Q: The target is a DUF1642 domain-containing protein from the Terrabacteria group, possibly just one domain of it: MSSKYDDLIRFIPAIKDDNFGKWIVDHENNGTLEHPIQFPFVNYSACVRELEHAIYKFDENNPDMGIHNYGDILEKNGIKWETRSMEAADVSKLDDVAIVALLLAAVRAERFCDGALMSFLESGAVLRWLERLQEIAEQ

The starting design is a 64-residue minibinder: MTLQERKEVHDELNAKNPELKARADALFAELEQLLKEGKEESDPRIFEIIEELADIAMVSDQSQ

Structure prediction before any mutation:
Amino acid sequence: MSSKYDDLIRFIPAIKDDNFGKWIVDHENNGTLEHPIQFPFVNYSACVRELEHAIYKFDENNPDMGIHNYGDILEKNGIKWETRSMEAADVSKLDDVAIVALLLAAVRAERFCDGALMSFLESGAVLRWLERLQEIAEQ
Amino acid sequence: MTLQERKEVHDELNAKNPELKARADALFAELEQLLKEGKEESDPRIFEIIEELADIAMVSDQSQ
């Protein structure tokens, strides 16, 4: 049976095999007005860019789930909106709303600081969240 | 985004939390020094700084 989460769950095999992208550190700029030092950033893989788009599209298509208020949802589940807390969250106690809130929160964190999403990918948190969502969808 | 532009974003986010602002300022100063020294993508200290700056930004944004 198809679930509304199929558009997210389908990324599980690709995420297992992906390297997520590459950090870019600028070594040529010395901090003058003409050559300002650049903040390091991630050039994300096509797979990660597609997943990011799918998460935003999921939110757009499901406004009644309220995941735009991910901060409140995370707080109700004892999760702070910070990398260590989100990575440490025990997914076995989380429902589908909490999981998609984690996914949206992780993608939104990248807008504030380059590389935040890479941390959630490399730690395995994103994969664990997607696998929990798959478990829920199969119930 | 330049280092200074990113720092200005943090300054705005941390405007009402001087402890977080002070920590972010110290991290930006250390990051600037590492980048001037030509440290590469493999330097774990660069990524430790970026991760902590992300945590500070996320905490400050949520407290707005």
């Amino acid at each position: 049976m198809s679930s509304k989460y199929d558009d997210l769950i389908r990324f599980i095999p690709a995420i297992k095999d992906d390297n997520f992208g590459k950090w870019i550190v600028d070594h040529e700029n010395n901090g003058t007005l003409e050559h300002p030092i650049q903040f390091p950033f991630v050039n994300y893989s096509a797979c990660v860019r597609e997943l990011e788009h799918a998460i935003y599209k999921f939110d757009e298509n499901n406004p009644d789930m309220g995941i735009h208020n991910y901060g409140d949802i995370l707080e109700k589940n004892g999760i702070k909106w910070e990398t260590r807390s989100m990575e440490a969250a025990d997914v076995s106690k989380l429902d589908d709303v909490a999981i998609v809130a984690l996914l949206l929160a992780a993608v939104r964190a990248e807008r504030f600081c380059d590389g935040a999403l890479m941390s959630f990918l490399e730690s395995g948190a994103v994969l664990r969240w997607l696998e929990r969502l798959q478990e829920i969808a199969e119930q | 985004m330049t280092l200074q532009e990113r720092k200005e974003v943090h300054d705005e986010l941390n405007a009402k939390n001087p402890e977080l602002k002070a920590r972010a300022d110290a991290l930006f100063a250390e990051l600037e020094q590492l980048l001037k020294e030509g440290k590469e993508e493999s330097d774990p200290r660069i990524f430790e700084i970026i991760e902590e700056l992300a945590d500070i930004a996320m905490v400050s944004d949520q407290s707005q």

How does it sit?

A: Its three helices meet a largely hydrophobic target surface that includes Trp23, Ile37, Phe39, Trp81 and Phe112, while its N-terminus forms backbone hydrogen bonds with target Ile37 and Phe39. All structures and outcomes here are computed predictions, not laboratory measurements.

Q: What if binder Leu35, against target Ile37 and Pro40, goes to Met, and Lys36, against target Ile37, to Gln?

A: Predicted affinity is about the same, so the start remains the current lead. Met35 adds target Asp26, while Gln36 only grazes the target, perhaps an even trade.

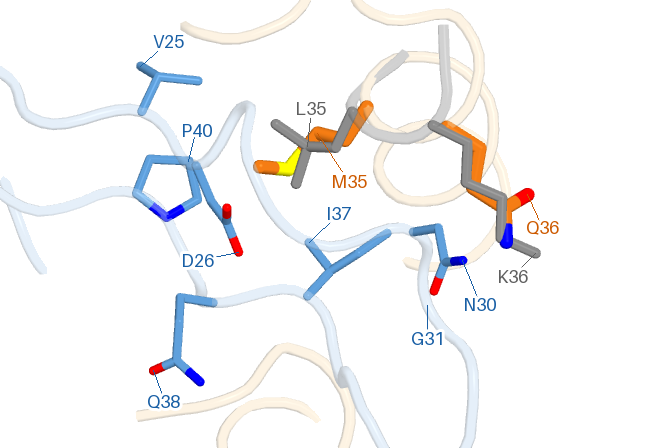
Leu35 to Met and Lys36 to Gln (old side chains gray, new orange) near target Asp26, Ile37 and Pro40 (blue). In every panel, a dashed line is a polar contact in that particular model; the description keeps to bonds found in a majority of the models.

Q: And Phe47 to Tyr with Glu51 to Asp? The first touches target Trp23; the second lies near like-charged target Glu87.

A: Expected binding is essentially unchanged. Tyr47 keeps the tryptophan contact and Asp51 skims target Ser119; both changes preserve the basic chemistry.

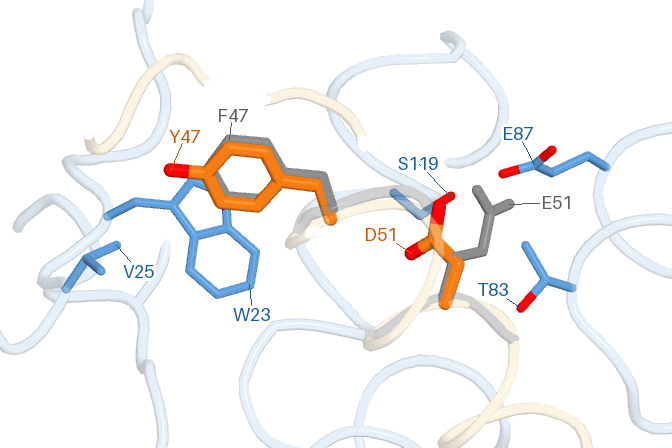
Phe47 to Tyr and Glu51 to Asp near target Trp23, Glu87 and Ser119.

Q: What about Glu40 to Asp and Phe47 to Leu, which touch target His27 and Trp23 respectively?

A: This candidate is expected to be a much stronger binder and becomes the current lead. Asp40 meets target Val25, Leu47 keeps target Trp23, and the binder's Leu35 backbone hydrogen-bonds to target His27. Smaller side chains may let this region settle closer.

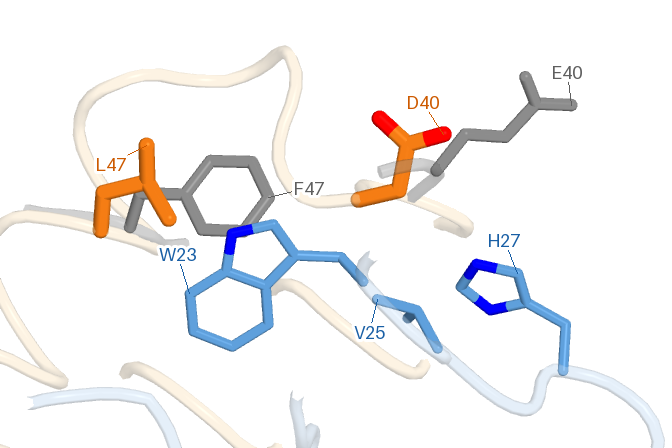
Glu40 to Asp and Phe47 to Leu near target Trp23, Val25 and His27.

Q: Binder Leu13 touches target Phe112, and Leu35 rests against target Ile37 and Pro40. Suppose they become His and Pro?

A: Predicted affinity is far lower, and the binder cannot be placed reliably. Proline may disrupt helix 2, though histidine could also hurt.

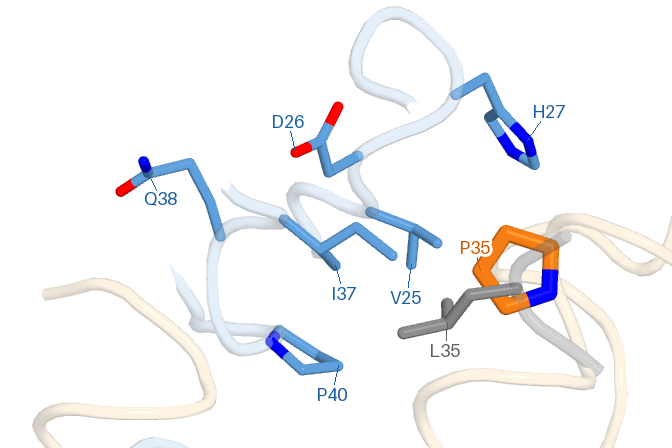
Leu35 to Pro with target His27, Ile37 and Pro40.

Q: How about Ala24 to Ser and Ile46 to Met, neither in steady contact with the target?

A: The pair is predicted to boost binding and joins the current lead. Ser24 still lacks steady contact and Met46 just brushes target Pro40, but binder Leu3 gains target Phe39 and binder His10 gains target Cys113. The benefit may be indirect.

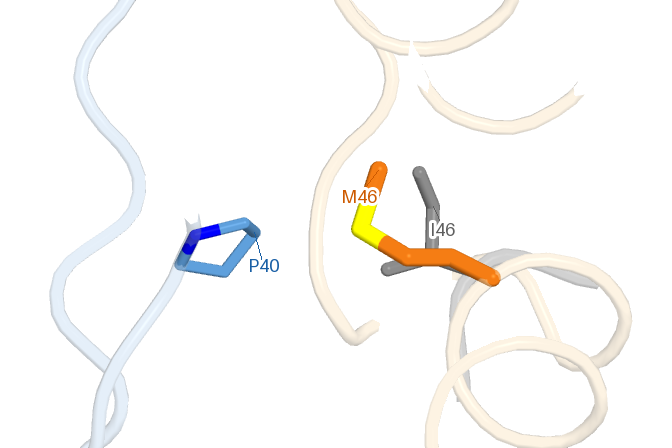
Ile46 to Met beside target Pro40.

Q: And Thr2 to Phe with Glu41 to Val, loop residues touching target Pro36 and Trp23 respectively?

A: That is expected to be a much weaker binder. Both keep their partners, but binder Leu3 loses target Phe39, and binder His10 loses target Phe112 and Cys113, suggesting that helix 1 shifts.

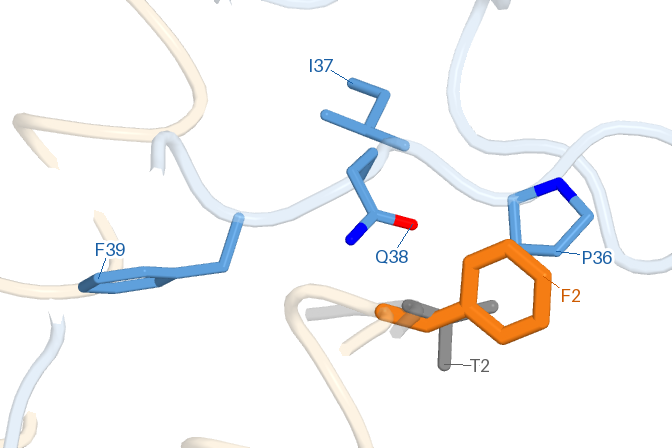
Thr2 to Phe near target Pro36 and Phe39.

Q: What of Glu41 to Gln and Ile50 to Arg? Both touch target Trp23, and Ile50 also meets target Pro40.

A: Predicted affinity is much lower. Both retain the tryptophan, but Arg50 loses the proline, and binder Phe28 leaves target Phe39. A charge probably suits this hydrophobic patch poorly, despite a new salt bridge from binder Asp61 to target Arg108.

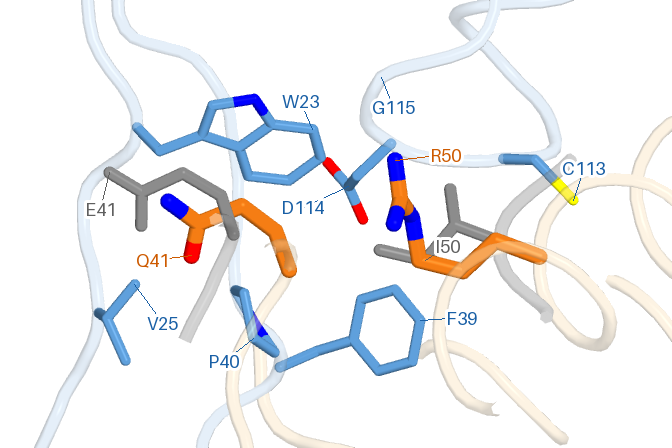
Ile50 to Arg and Glu41 to Gln near target Trp23 and Pro40.

Q: Binder Leu3 touches target Ile37 and shares target Phe39 with binder Phe28. What do Leu3 to Ala and Phe28 to Val do?

A: They are predicted to diminish binding sharply. Both still reach target Phe39, but Ala3 holds target Ile37 only by its backbone hydrogen bond. Smaller side chains likely cover this hydrophobic loop less well.

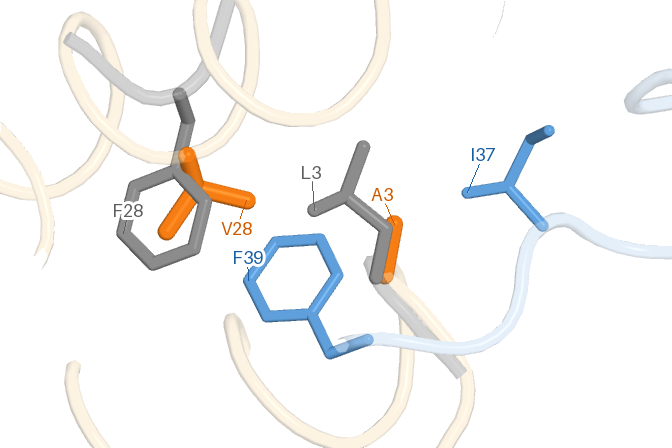
Leu3 to Ala and Phe28 to Val near target Ile37 and Phe39.

Q: And Gly38 to Leu with Asp55 to Gly? The glycine's backbone hydrogen-bonds to target His27; the aspartate touches target Glu82 and hydrogen-bonds to target Thr83.

A: A far weaker binder is expected. Leu38 keeps its bond and adds target Val25, but Gly55 loses the threonine bonds and may also loosen helix 3.

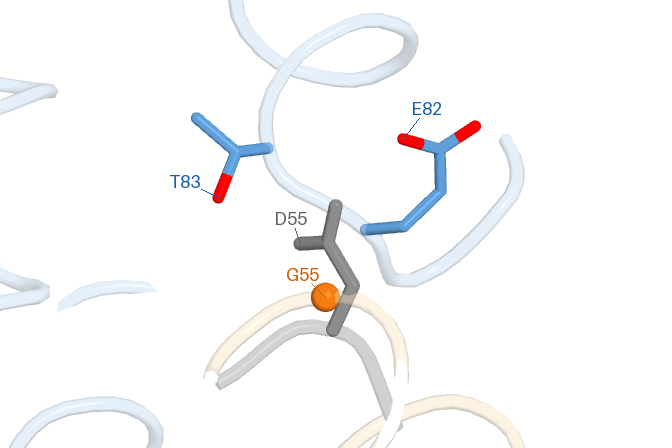
Asp55 to Gly beside target Glu82 and Thr83.

Q: Suppose Leu3, against target Ile37 and Phe39, goes to Gln, and Gly38, bonded to target His27, to Asn?

A: Predicted affinity is lower. Gln3 loses the phenylalanine, and Asn38 touches the histidine without the backbone bond. Either loss could be responsible.

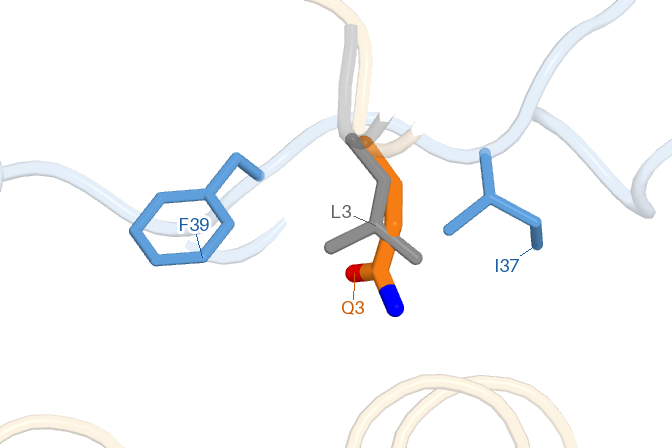
Leu3 to Gln near target Ile37 and Phe39.

Q: What about Glu41 to Phe, beside target Trp23, with Met46 to Trp, at the fringe of target Pro40?

A: Together they are predicted to diminish binding greatly. Phe41 keeps its partner and Trp46 contacts target Trp23, Val25 and Pro40, yet helix 1 loses contacts with target Phe39, Phe112 and Cys113. The added bulk may tilt the binder.

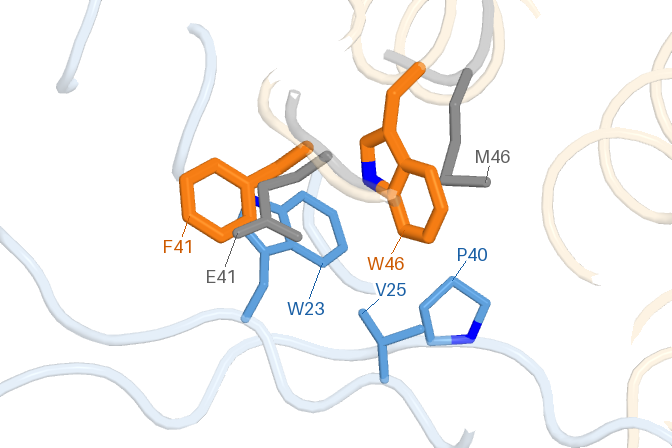
Met46 to Trp and Glu41 to Phe near target Trp23, Val25 and Pro40.

Q: And Lys36 to Gln with Glu41 to Ile, touching target Ile37 and Trp23 respectively?

A: This candidate is expected to be a weaker binder. Those contacts persist, but binder Gly38 and Asp40 lose their holds on target His27 and Val25. Gln36 was tolerated earlier, which points toward Ile41 disturbing the loop.

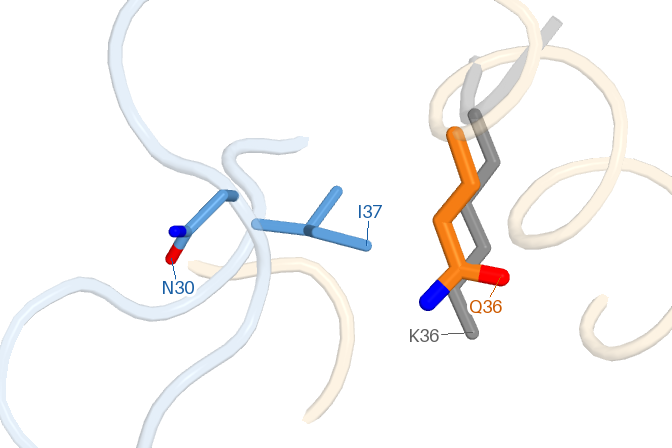
Lys36 to Gln near target Asn30 and Ile37.

Q: Binder Ala54 touches target Cys113, and Asp61 touches target Phe112. What if they become Ile and Pro?

A: Lower affinity is predicted. Ile54 adds target Gly115 and Ala116, but Pro61 has no steady contact, and binder His10 loses target Phe112 and Cys113. Crowding or a distorted helix end could explain it.

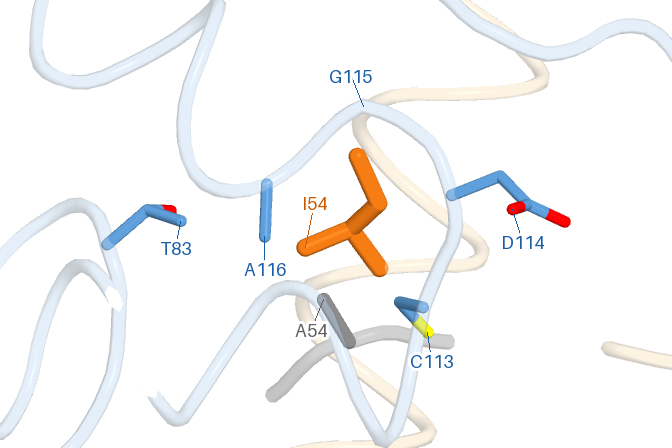
Ala54 to Ile near target Cys113, Gly115 and Ala116.

Q: How about Arg6 to Met and Gln62 to Asn? The arginine touches target Phe39, hydrogen-bonds to target Phe112's backbone and salt-bridges target Asp114; the glutamine meets target Trp81.

A: Predicted affinity hardly moves, and the current lead stays. Met6 lies against target Phe39 and Asp114, and Asn62 keeps its partner, so the salt bridge appears dispensable.

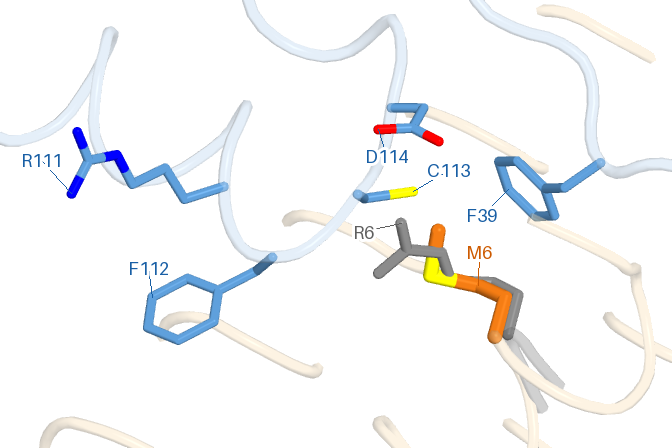
Arg6 to Met near target Phe39, Phe112 and Asp114.

Q: And Leu35 to Met, at target Ile37 and Pro40, with Asp40 to Ile, at target Val25?

A: A much weaker binder is expected. Met35 again adds target Asp26, while Ile40 moves to target His27, which loses its hydrogen bonds to the binder's loop backbone. Since Met35 was tolerated before, Ile40 is the likelier cause.

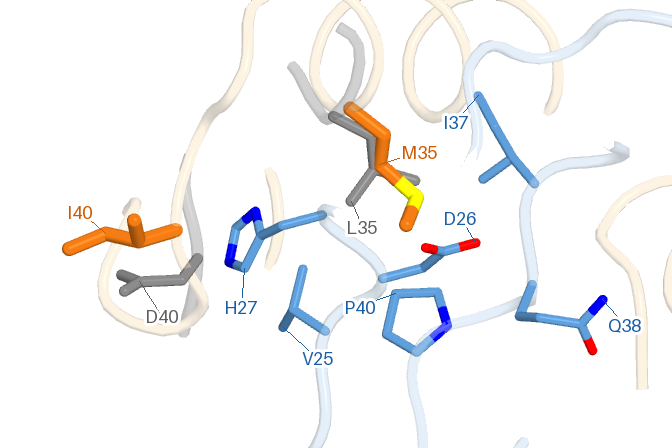
Leu35 to Met and Asp40 to Ile near target Val25, His27 and Ile37.

Q: What if Arg6, contacting target Phe39, Phe112 and Asp114, goes to Phe, and Ala54, against target Cys113, to Trp?

A: Predicted affinity is far lower. Phe6 keeps only target Phe39. Trp54 adds target Gly115, Ala116 and a hydrogen bond to target Asp114's backbone, but binder His10 loses its contacts. As with isoleucine, bulk at 54 may displace helix 1.

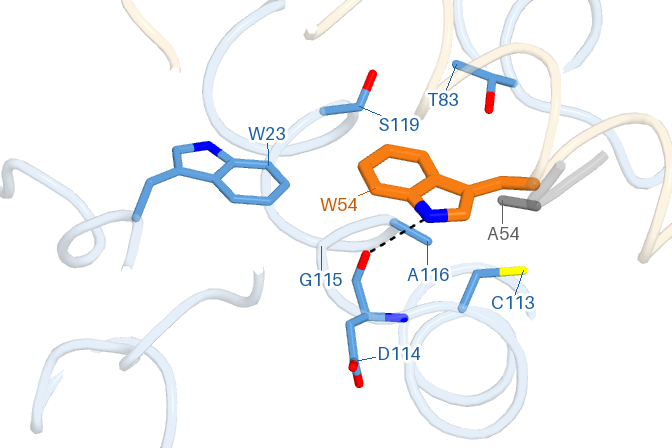
Ala54 to Trp near target Cys113, Asp114 and Gly115.

Q: And Leu31 to Arg with Glu32 to Lys, which touch target Phe39 and Ile37 respectively?

A: They are predicted to diminish binding severely, and no dependable bound arrangement emerges. Positive charge against this hydrophobic loop is a plausible cause.

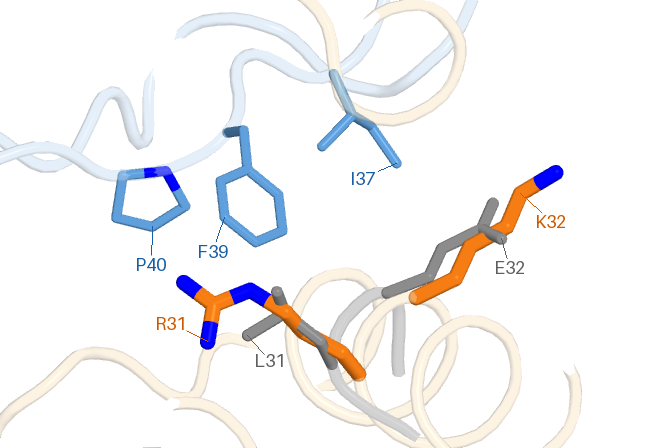
Leu31 to Arg and Glu32 to Lys with target Ile37 and Phe39.

Q: What about Arg6 to Val and His10 to Tyr? Both hydrogen-bond to target Phe112; the arginine also meets target Phe39 and Asp114, the histidine target Cys113.

A: Expected binding stays level, so neither is kept. Val6 retains target Phe39, while Tyr10 only grazes target Phe112 and Cys113. The histidine's lost contacts in other candidates may therefore be a symptom more than a cause.

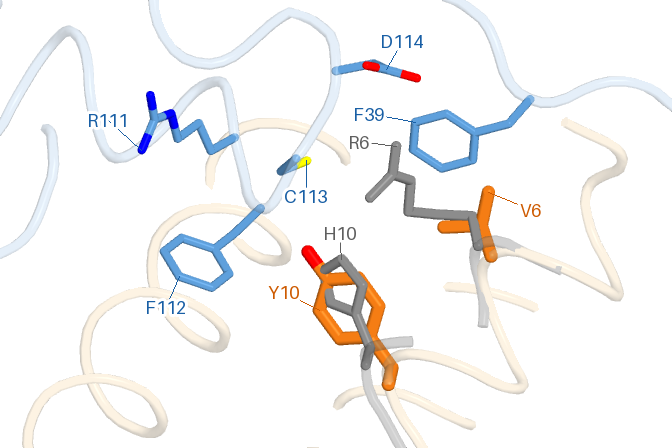
Arg6 to Val and His10 to Tyr near target Phe39, Phe112 and Cys113.

Q: And Glu51 to Arg with Gln64 to Asn? The glutamate touches target Thr83 and salt-bridges target Arg84; the glutamine has no steady partner.

A: Predicted affinity is higher, making this the current lead. Arg51 touches target Thr83 and Ser119, and Asn64 stays free. The added packing may help, but like charges replace a salt bridge, so the contacts explain the gain poorly.

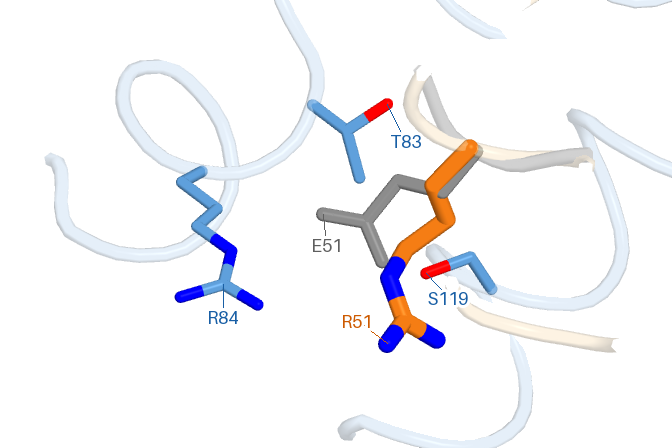
Glu51 to Arg near target Thr83, Arg84 and Ser119.

Q: Which candidate is best overall?

A: The one carrying Ala24 to Ser, Glu40 to Asp, Ile46 to Met, Phe47 to Leu, Glu51 to Arg and Gln64 to Asn. Its interface is confidently modelled, and it is expected to be a far stronger binder than the start: MTLQERKEVHDELNAKNPELKARSDALFAELEQLLKEGKDESDPRMLEIIRELADIAMVSDQSN

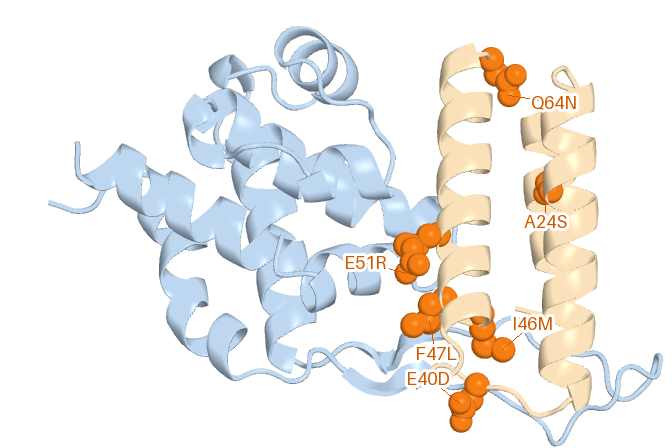
The final complex, with the target pale blue, the binder pale orange and changed side chains as orange spheres.

Q: What does this target want from a binder?

A: Changes came in pairs, so single positions are inferences. The predictions favor substantial hydrophobic side chains at binder 3, 28, 31 and 35 around target Ile37, Phe39 and Pro40, with Leu47 and Ile50 against target Trp23. They favor a binder loop with Gly38, Asp40 and Glu41 beside target His27, Val25 and Trp23, backed by Met46. Along helix 3, they prefer small Ala54 against target Cys113, long Arg51 reaching target Ser119, and Asp55 hydrogen-bonding to target Thr83. Binder position 6 appears tolerant.

They disfavor positive charge in the hydrophobic patch, proline or glycine in the helices, and bulk at 54, even when that bulk adds contacts.